# Mutating a minibinder against a DUF5675 protein

A leucine on a surface loop of the target, a DUF5675 domain-containing protein from Prevotellaceae, nestles among side chains from two helices of a 63-residue minibinder. We explore the interface around it by comparing each variant with the working design, meaning the best one so far. All structures and binding effects here are computed, not measured.

Target sequence: MNIVIFRRRFTPWSVDGTLVINGVFFSGTVEHPKKYMAAGRYKVAPVPIRFQKKIEVEIKETEEEKEKNKEKGKKEEKKFKIEIVEEVRTMPAILQEKGRVSKTPVLRKPYIMPGFGPLALKYGSIVMGKSLKTGLVAYNEEKFQEFCDMISDALQEKEQVTLVIKDWGKDEIPKEYMIVLPNNNLNHTVQ

Starting binder: QNVDVDYVKEQLRTIKRYDEELFQIYMQLIRDGKIIIANGEVIDDTYGIVDFDEDFFEELEND

Backbone model:
């Protein structure tokens, strides 16, 4: 399974690209404007990660509150609070090529993940989704799960899953023509 | 770990300079609680979940 990301645009707020699987378009990508990982060749493997999510939790009435409301003939009113829970999810990790023992902590790996844009990113992880604007993708859980399933299936068939990241728009444009684009227009937009 | 609010503000100010429409989209996503991954934040490579107050939105919209 061969994954290629073509980085098409570099802006002060995002790095935007196209993700292709085995020569076929799959999704758009967005990355951190400064912390994006180096272009090159990588391996991809599913790893367990911790994440936080907001959930709505019903606030249960006490027995006293139930009796008080029953006496008044008051309709049942559900009240909710927002709680943050921690869950484990298996996600595609981008593995560095194994060489000598690294001085860098191994625990933090860049991921390919669902989302809307690079705003929440700390480091070089890659957000995938349908490109809407420079720096914005449409979140699609089903499409992301399809991507994860393709990786899992390839690994079960003992295929390698490789990622190649190419700096298309950055490496192929003379520096004097490098432009920070306003609004939806890219110097490298498909015509 | 808490979200670095100053980082998020700086990025949103940068977006506002270059693309007012994108800025308004991001502000609405934050108000809707959707700026995070689906219904969660990846702890190892993202900022945490934060409730932004009205002062946050007013400050950025008035810049």
């Amino acid at each position: 399974m061969n994954i290629v990301i073509f980085r098409r645009r570099f802006t002060p707020w995002s790095v935007d690209g196209t993700l292709v699987i085995n020569g076929v378009f799959f999704s758009g990508t967005v990355e951190h404007p400064k912390k994006y990982m180096a272009a090159g060749r990588y391996k991809v493997a599913p790893v367990p990660i911790r994440f936080q999510k907001k959930i709505e939790v019903e606030i249960k009435e006490t027995e006293e509150e139930k009796e008080k409301n029953k006496e008044k003939g008051k309709k049942e009113e559900k009240k909710f609070k927002i709680e943050i829970v921690e869950e484990v999810r298996t996600m595609p990790a981008i593995l560095q090529e194994k060489g000598r023992v690294s001085k860098t902590p191994v625990l933090r790996k860049p991921y390919i993940m669902p989302g809307f844009g690079p705003l929440a990113l700390k480091y070089g992880s890659i957000v995938m989704g349908k490109s809407l604007k420079t720096g914005l993708v449409a979140y699609n859980e089903e499409k992301f799960q399809e991507f994860c399933d393709m990786i899992s299936d390839a690994l079960q068939e003992k295929e390698q899953v490789t990622l190649v990241i190419k700096d298309w728009g950055k490496d192929e444009i003379p520096k004097e023509y490098m432009i920070v684009l306003p609004n939806n227009n890219l110097n490298h937009t498909v015509q | 770990q808490n979200v670095d609010v100053d980082y998020v503000k700086e990025q949103l100010r940068t977006i506002k300079r270059y693309d007012e429409e994108l800025f308004q989209i991001y502000m609405q996503l934050i108000r809707d609680g959707k700026i995070i991954i689906a219904n969660g934040e990846v702890i190892d490579d993202t900022y945490g979940i934060v409730d932004f107050d009205e002062d946050f939105f007013e400050e950025l919209e008035n810049d």

That leucine is target L119, and it meets binder V8, Q11, L12 and Y26. From here on, target residues are labelled as such, and all others belong to the binder.

## Trial 1: Y18->L, L22->A, I43->Q

Y18 in helix 1 rests on target P12 and W13, and L22 in helix 2 on target W13, K133 and L136. Loop residue I43 grazes target R50. Relative to the start, these mutations are predicted to disfavor complex formation, so we drop them.

L18 reaches only target W13, A22 makes scant contact, and Q43 makes none that lasts. Lost hydrophobic packing is the likely cost.

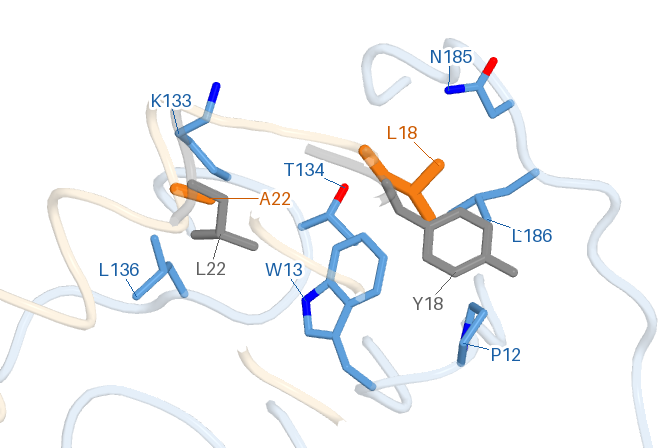
Y18->L and L22->A near target P12, W13, K133 and L136, with old side chains gray, new ones orange and target residues blue. Each close-up shows one of several predicted models, with close polar atoms joined by dashes; the text counts only contacts that most of the models share.

## Trial 2: V8->L, L22->S, I43->V

V8 in helix 1 touches target L119, L22 meets target W13, K133 and L136, and I43 skims target R50. Predicted affinity stays about as it is, and we keep the start.

In a shifted pose, L8 still touches target L119, while S22 hydrogen-bonds to target K133 and Q11 to the target backbone. These bonds may offset the packing lost at position 22.

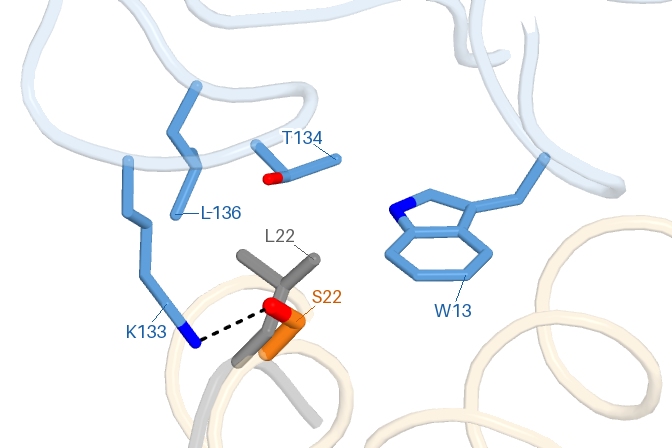
L22->S beside target W13, K133 and L136.

## Trial 3: L22->H, Y47->E, I49->L

L22 changes again, along with Y47, a strand residue without a steady partner, and I49, a loop residue against target Q52, K53 and K54. The computed verdict is a large loss, and the set is discarded.

The variant cannot be placed reliably on the target, so contacts cannot tell us which mutation is responsible.

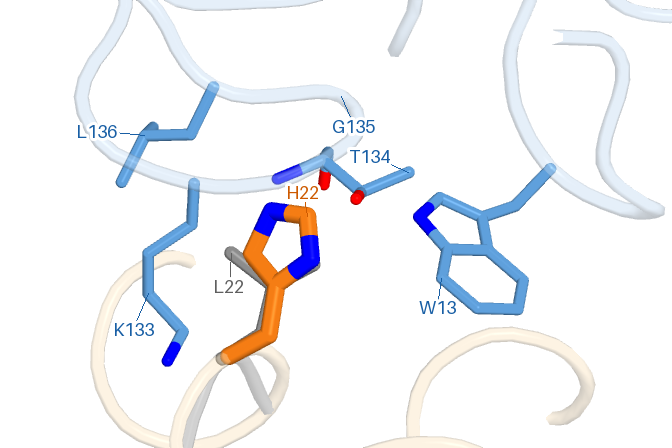
L22->H among target W13, K133 and L136.

## Trial 4: Y7->E

Y7 in helix 1 leans on target H32. The Y7->E variant is predicted to bind better and becomes the working design.

E7 hydrogen-bonds to target H32 and forms a salt bridge with target K35. The pose shifts, and Q11 gains hydrogen bonds to target H32 and the backbone of target P118 and A120. This wider polar network may matter as much as the new charge.

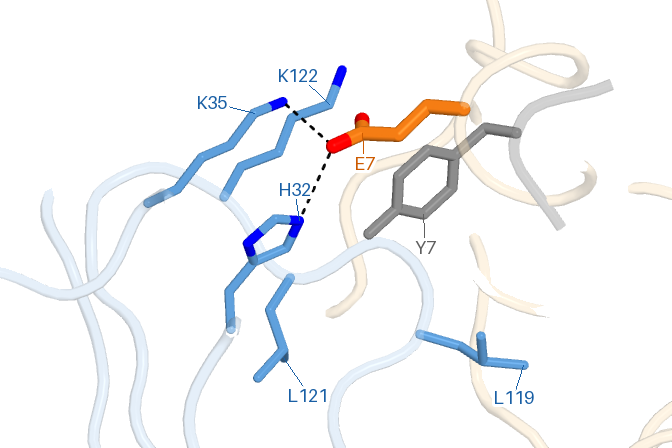
Y7->E beside target H32 and K35.

## Trial 5: A38->P, V42->E, I43->G

Of these loop residues, A38 and V42 have no lasting target contact, while I43 now lies against target Y111. Together the mutations improve modelled binding, and all are carried forward.

P38 meets target K122, E42 forms a salt bridge with target R108, and G43 makes little contact. The pose moves again, bringing I36, N39 and D45 to target F51, Q52 and Y111, respectively. Proline restricts a backbone and glycine frees it, so the loop may settle differently, though no mutation can be credited alone.

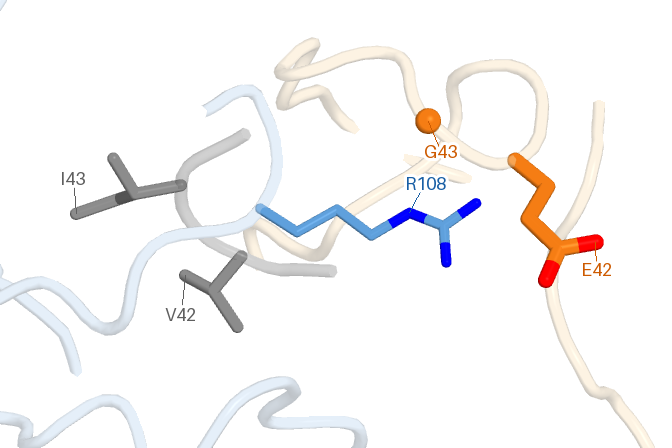
I43->G and V42->E near target R108, with the old binder laid onto the new pose.

## Trial 6: E7->Y, N39->I

E7 pairs with target H32 and K35, and loop residue N39 hydrogen-bonds to target Q52. Relative to the working design, the pair is predicted to favor complex formation, and we adopt both.

Y7 now hydrogen-bonds to target H32 and the backbone of target L121, and lies against target K35, A120 and K122. I39 rests on target Q52. Tyrosine may suit this pose better than the original one, or I39 may supply the gain.

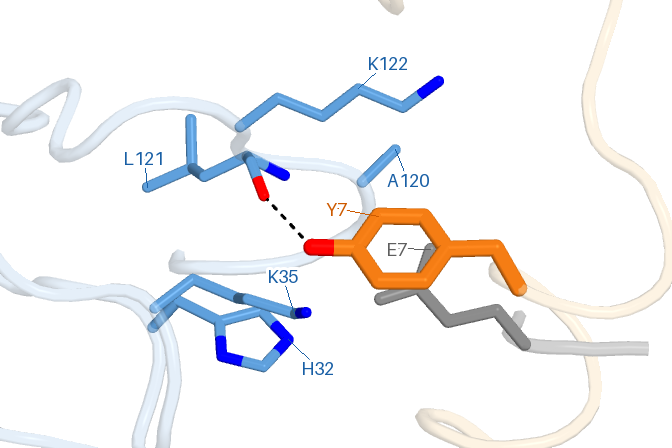
E7->Y among target H32, K35, A120, L121 and K122.

## Trial 7: D51->N

Loop residue D51 forms a salt bridge with target K54. Removing its charge leaves predicted affinity much the same, and D51 stays.

N51 finds no steady partner. The bridge seems to add little, as is common where water competes for surface charges.

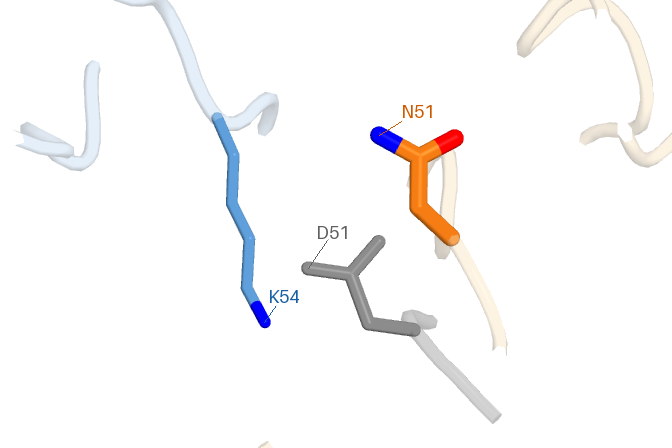
D51->N near target K54.

## Trial 8: V8->I, I36->N, P38->L

V8 touches target L119, loop residue I36 meets target F51, and P38 meets target A120 and K122. The computed verdict is neutral, so none is kept.

I8 adds target A120, N36 stays on target F51, and L38 moves to target R108 and Y123. E42 loses its salt bridge, but new hydrogen bonds from the binder backbone to target R108 may compensate.

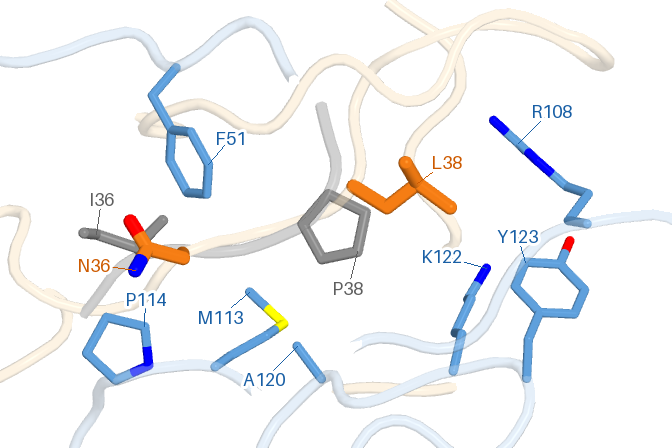
P38->L and I36->N near target F51, R108, A120, K122 and Y123.

## Trial 9: Y18->V, D44->Y, G48->L

Y18 covers target P12 and W13, loop residue D44 pairs with target R50, and strand residue G48 brushes target Q52. This variant is predicted to bind far worse, and we discard it.

The pose shifts, V18 loses target P12, Y44 gives up the salt bridge, and L48 presses on target Q52. Both lost contacts and added bulk could contribute.

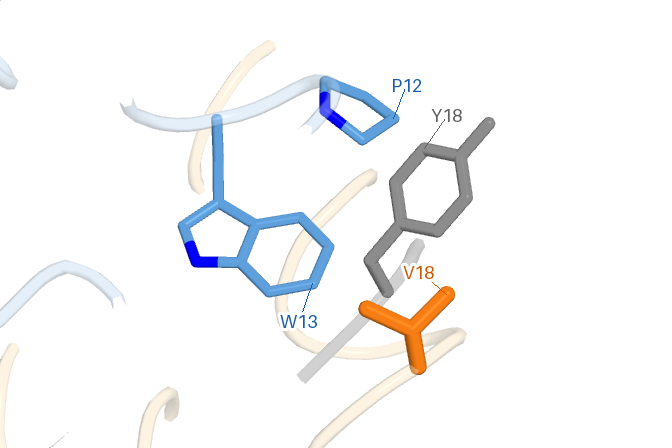
Y18->V beside target P12 and W13.

## Trial 10: V8->L, Y26->F

Both residues touch target L119, and Y26 in helix 2 also hydrogen-bonds to the backbone of target G117 and G135. The mutations tend to leave modelled binding alone and are not adopted.

L8 keeps its partner. F26 lacks the hydroxyl but lies along target F116 through L119 and against target L136, so packing may make up for the lost bonds.

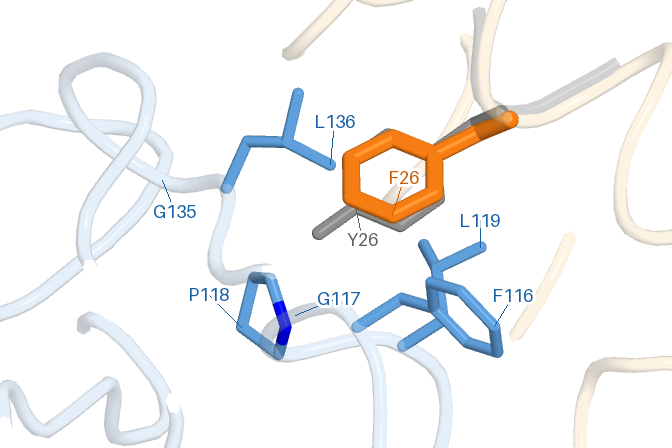
Y26->F among target F116, G117, P118, L119 and L136.

## Trial 11: Y26->F, I39->V, T46->S

Y26 bonds to the target backbone, I39 touches target Q52, and strand residue T46 contacts target R50 and Q52. Relative to the working design, predicted complex formation is about unchanged, so we keep none.

F26 rests on target F116, G117 and P118, V39 still meets target Q52, and S46 preserves a hydrogen bond to target R50. These conservative replacements apparently retain enough of the interface.

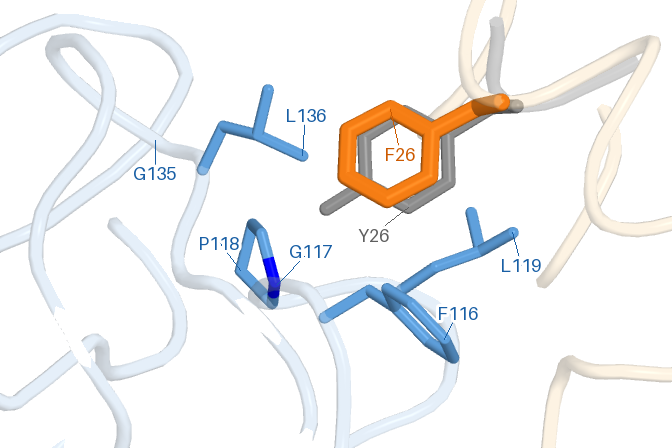
Y26->F near target F116, G117, P118 and G135.

## Trial 12: G43->D

G43 only grazes target L107 and R108. Aspartate leaves expected affinity about where it is, and glycine stays.

D43 settles against target L107 while E42 loses its salt bridge to target R108, possibly an even trade.

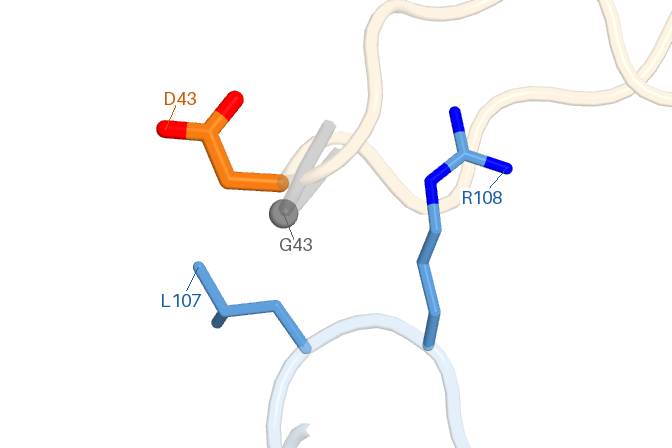
G43->D beside target L107 and R108.

## Trial 13: D19->Q, Y26->T, T46->S

D19, between the helices, forms a salt bridge with target K133. Y26 lies on target G117 and L119, and T46 bonds to target R50. The computed verdict is a heavy loss, and we drop the set.

No dependable pose emerges. Since T46->S was tolerated in trial 11, suspicion falls on losing the ring at 26, the charge at 19, or both.

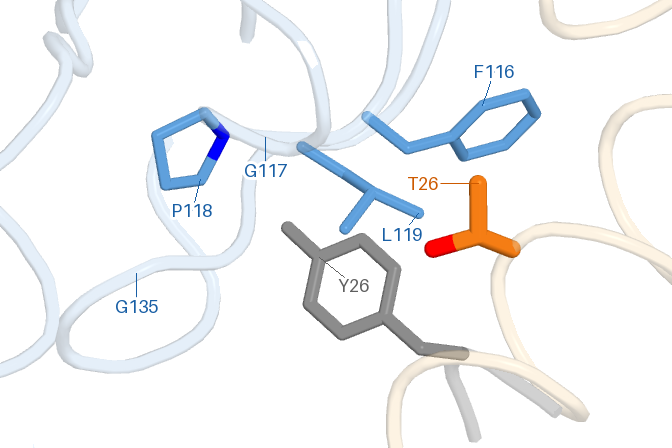
Y26->T near target G117, L119 and G135, with the variant laid onto the earlier design's pose.

## Trial 14: G43->Y

G43 sits just within reach of target L107 and R108. The tyrosine variant is predicted to bind about as well and is not kept.

Y43 lies against target P105 and L107. There seems to be room for a ring here, but extra contact need not bring a benefit.

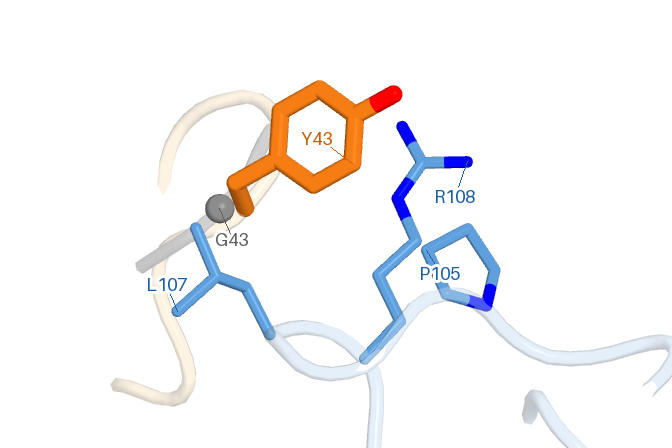
G43->Y near target P105, L107 and R108.

## Trial 15: Y18->V

Consider Y18, which spans target P12 and W13, on its own. Valine worsens modelled binding, so tyrosine stays.

V18 touches only target W13, and Y26 loses its hydrogen bond to target G117. Valine is probably too short to span the patch. The milder loss than in trial 9 suggests that D44->Y, G48->L or both added harm there.

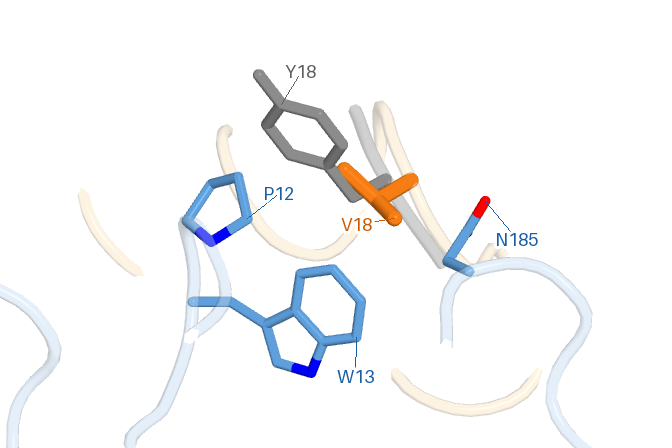
Y18->V next to target P12 and W13.

## Trial 16: E21->L

E21 in helix 2 forms a salt bridge with target K133. Leucine makes little difference to predicted affinity, and we retain E21.

L21 has no lasting target contact. D19 also pairs with that lysine, which may make E21 dispensable.

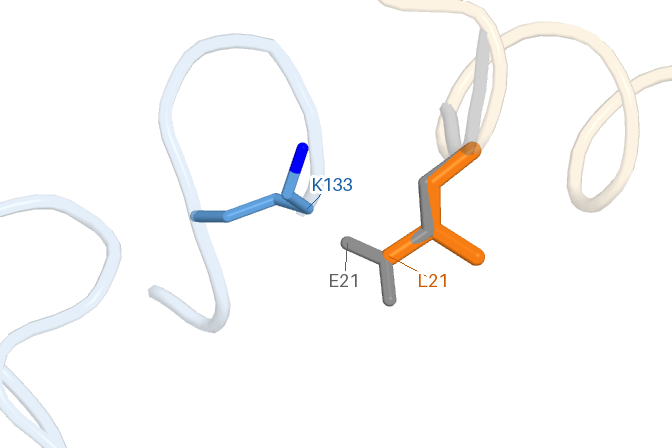
E21->L near target K133.

## Trial 17: I39->A, D45->I

I39 touches target Q52, and loop residue D45 hydrogen-bonds to target Y111. The computed verdict is a loss, so neither is kept.

A39 falls out of contact, I45 moves to target V106, and Q11 and T46 lose hydrogen bonds to target H32 and R50, respectively. Either mutation could be loosening the fit.

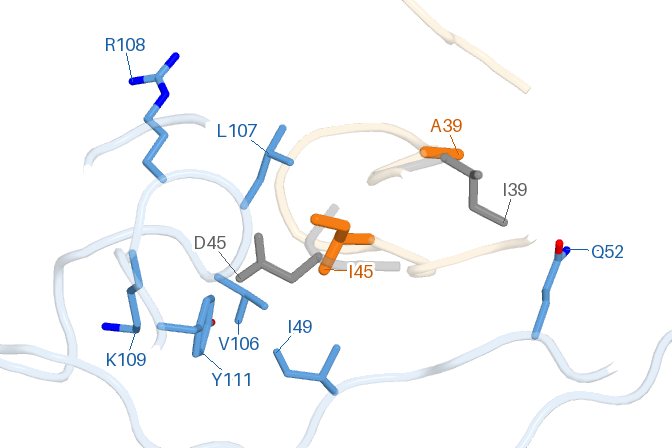
D45->I and I39->A near target Q52, V106 and Y111.

## Trial 18: E42->D, I49->V

E42 lies along target R108 and pairs with its charge, while I49 now only brushes target Q52. Relative to the working design, predicted complex formation seems unaffected, and we adopt neither.

D42 keeps the salt bridge and V49 remains peripheral, which probably explains why shorter side chains suffice.

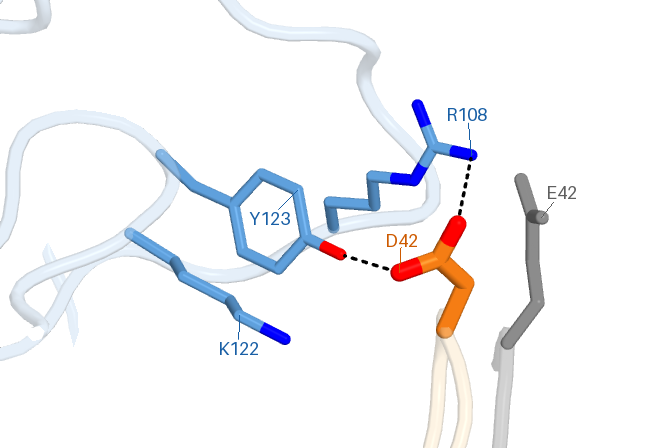
E42->D near target R108, K122 and Y123.

## The final design

The best design is the one from trial 6, predicted to bind far better than the start. It carries A38->P, N39->I, V42->E and I43->G, with position 7 back at tyrosine.

Final binder: QNVDVDYVKEQLRTIKRYDEELFQIYMQLIRDGKIIIPIGEEGDDTYGIVDFDEDFFEELEND

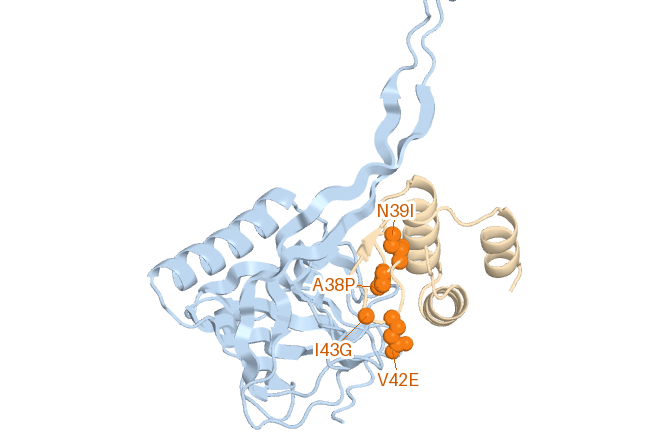
The final complex, with the target pale blue, the binder pale orange and side chains that differ from the start as orange spheres.

## What this target wants from a binder

The predictions favor hydrophobic side chains around target L119, supplied by V8, L12, Y26 and I30, and a large ring at position 18 across target P12 and W13. Position 26 accepts tyrosine or phenylalanine. Near target H32, hydrogen-bonding side chains are favored at 7 and 11.

The loop and strand extend the modelled interface, with P38 and I39 providing packing and E42, D44 and D45 offering acidic groups to target R108, R50 and Y111. Y47 pairs its backbone with target R50 and Q52 and lays its ring against target I49, F51, Y111 and M113. Their individual contributions are not isolated.

The predictions argue against shrinking Y18. On the less direct evidence of combined mutations, they also caution against alanine or histidine at 22, threonine at 26, alanine at 39, glutamate at 47, bulk at 48, and removing the acids at 19, 44 or 45. Positions 21, 43 and 51 appear more forgiving, as does position 8 among aliphatic side chains.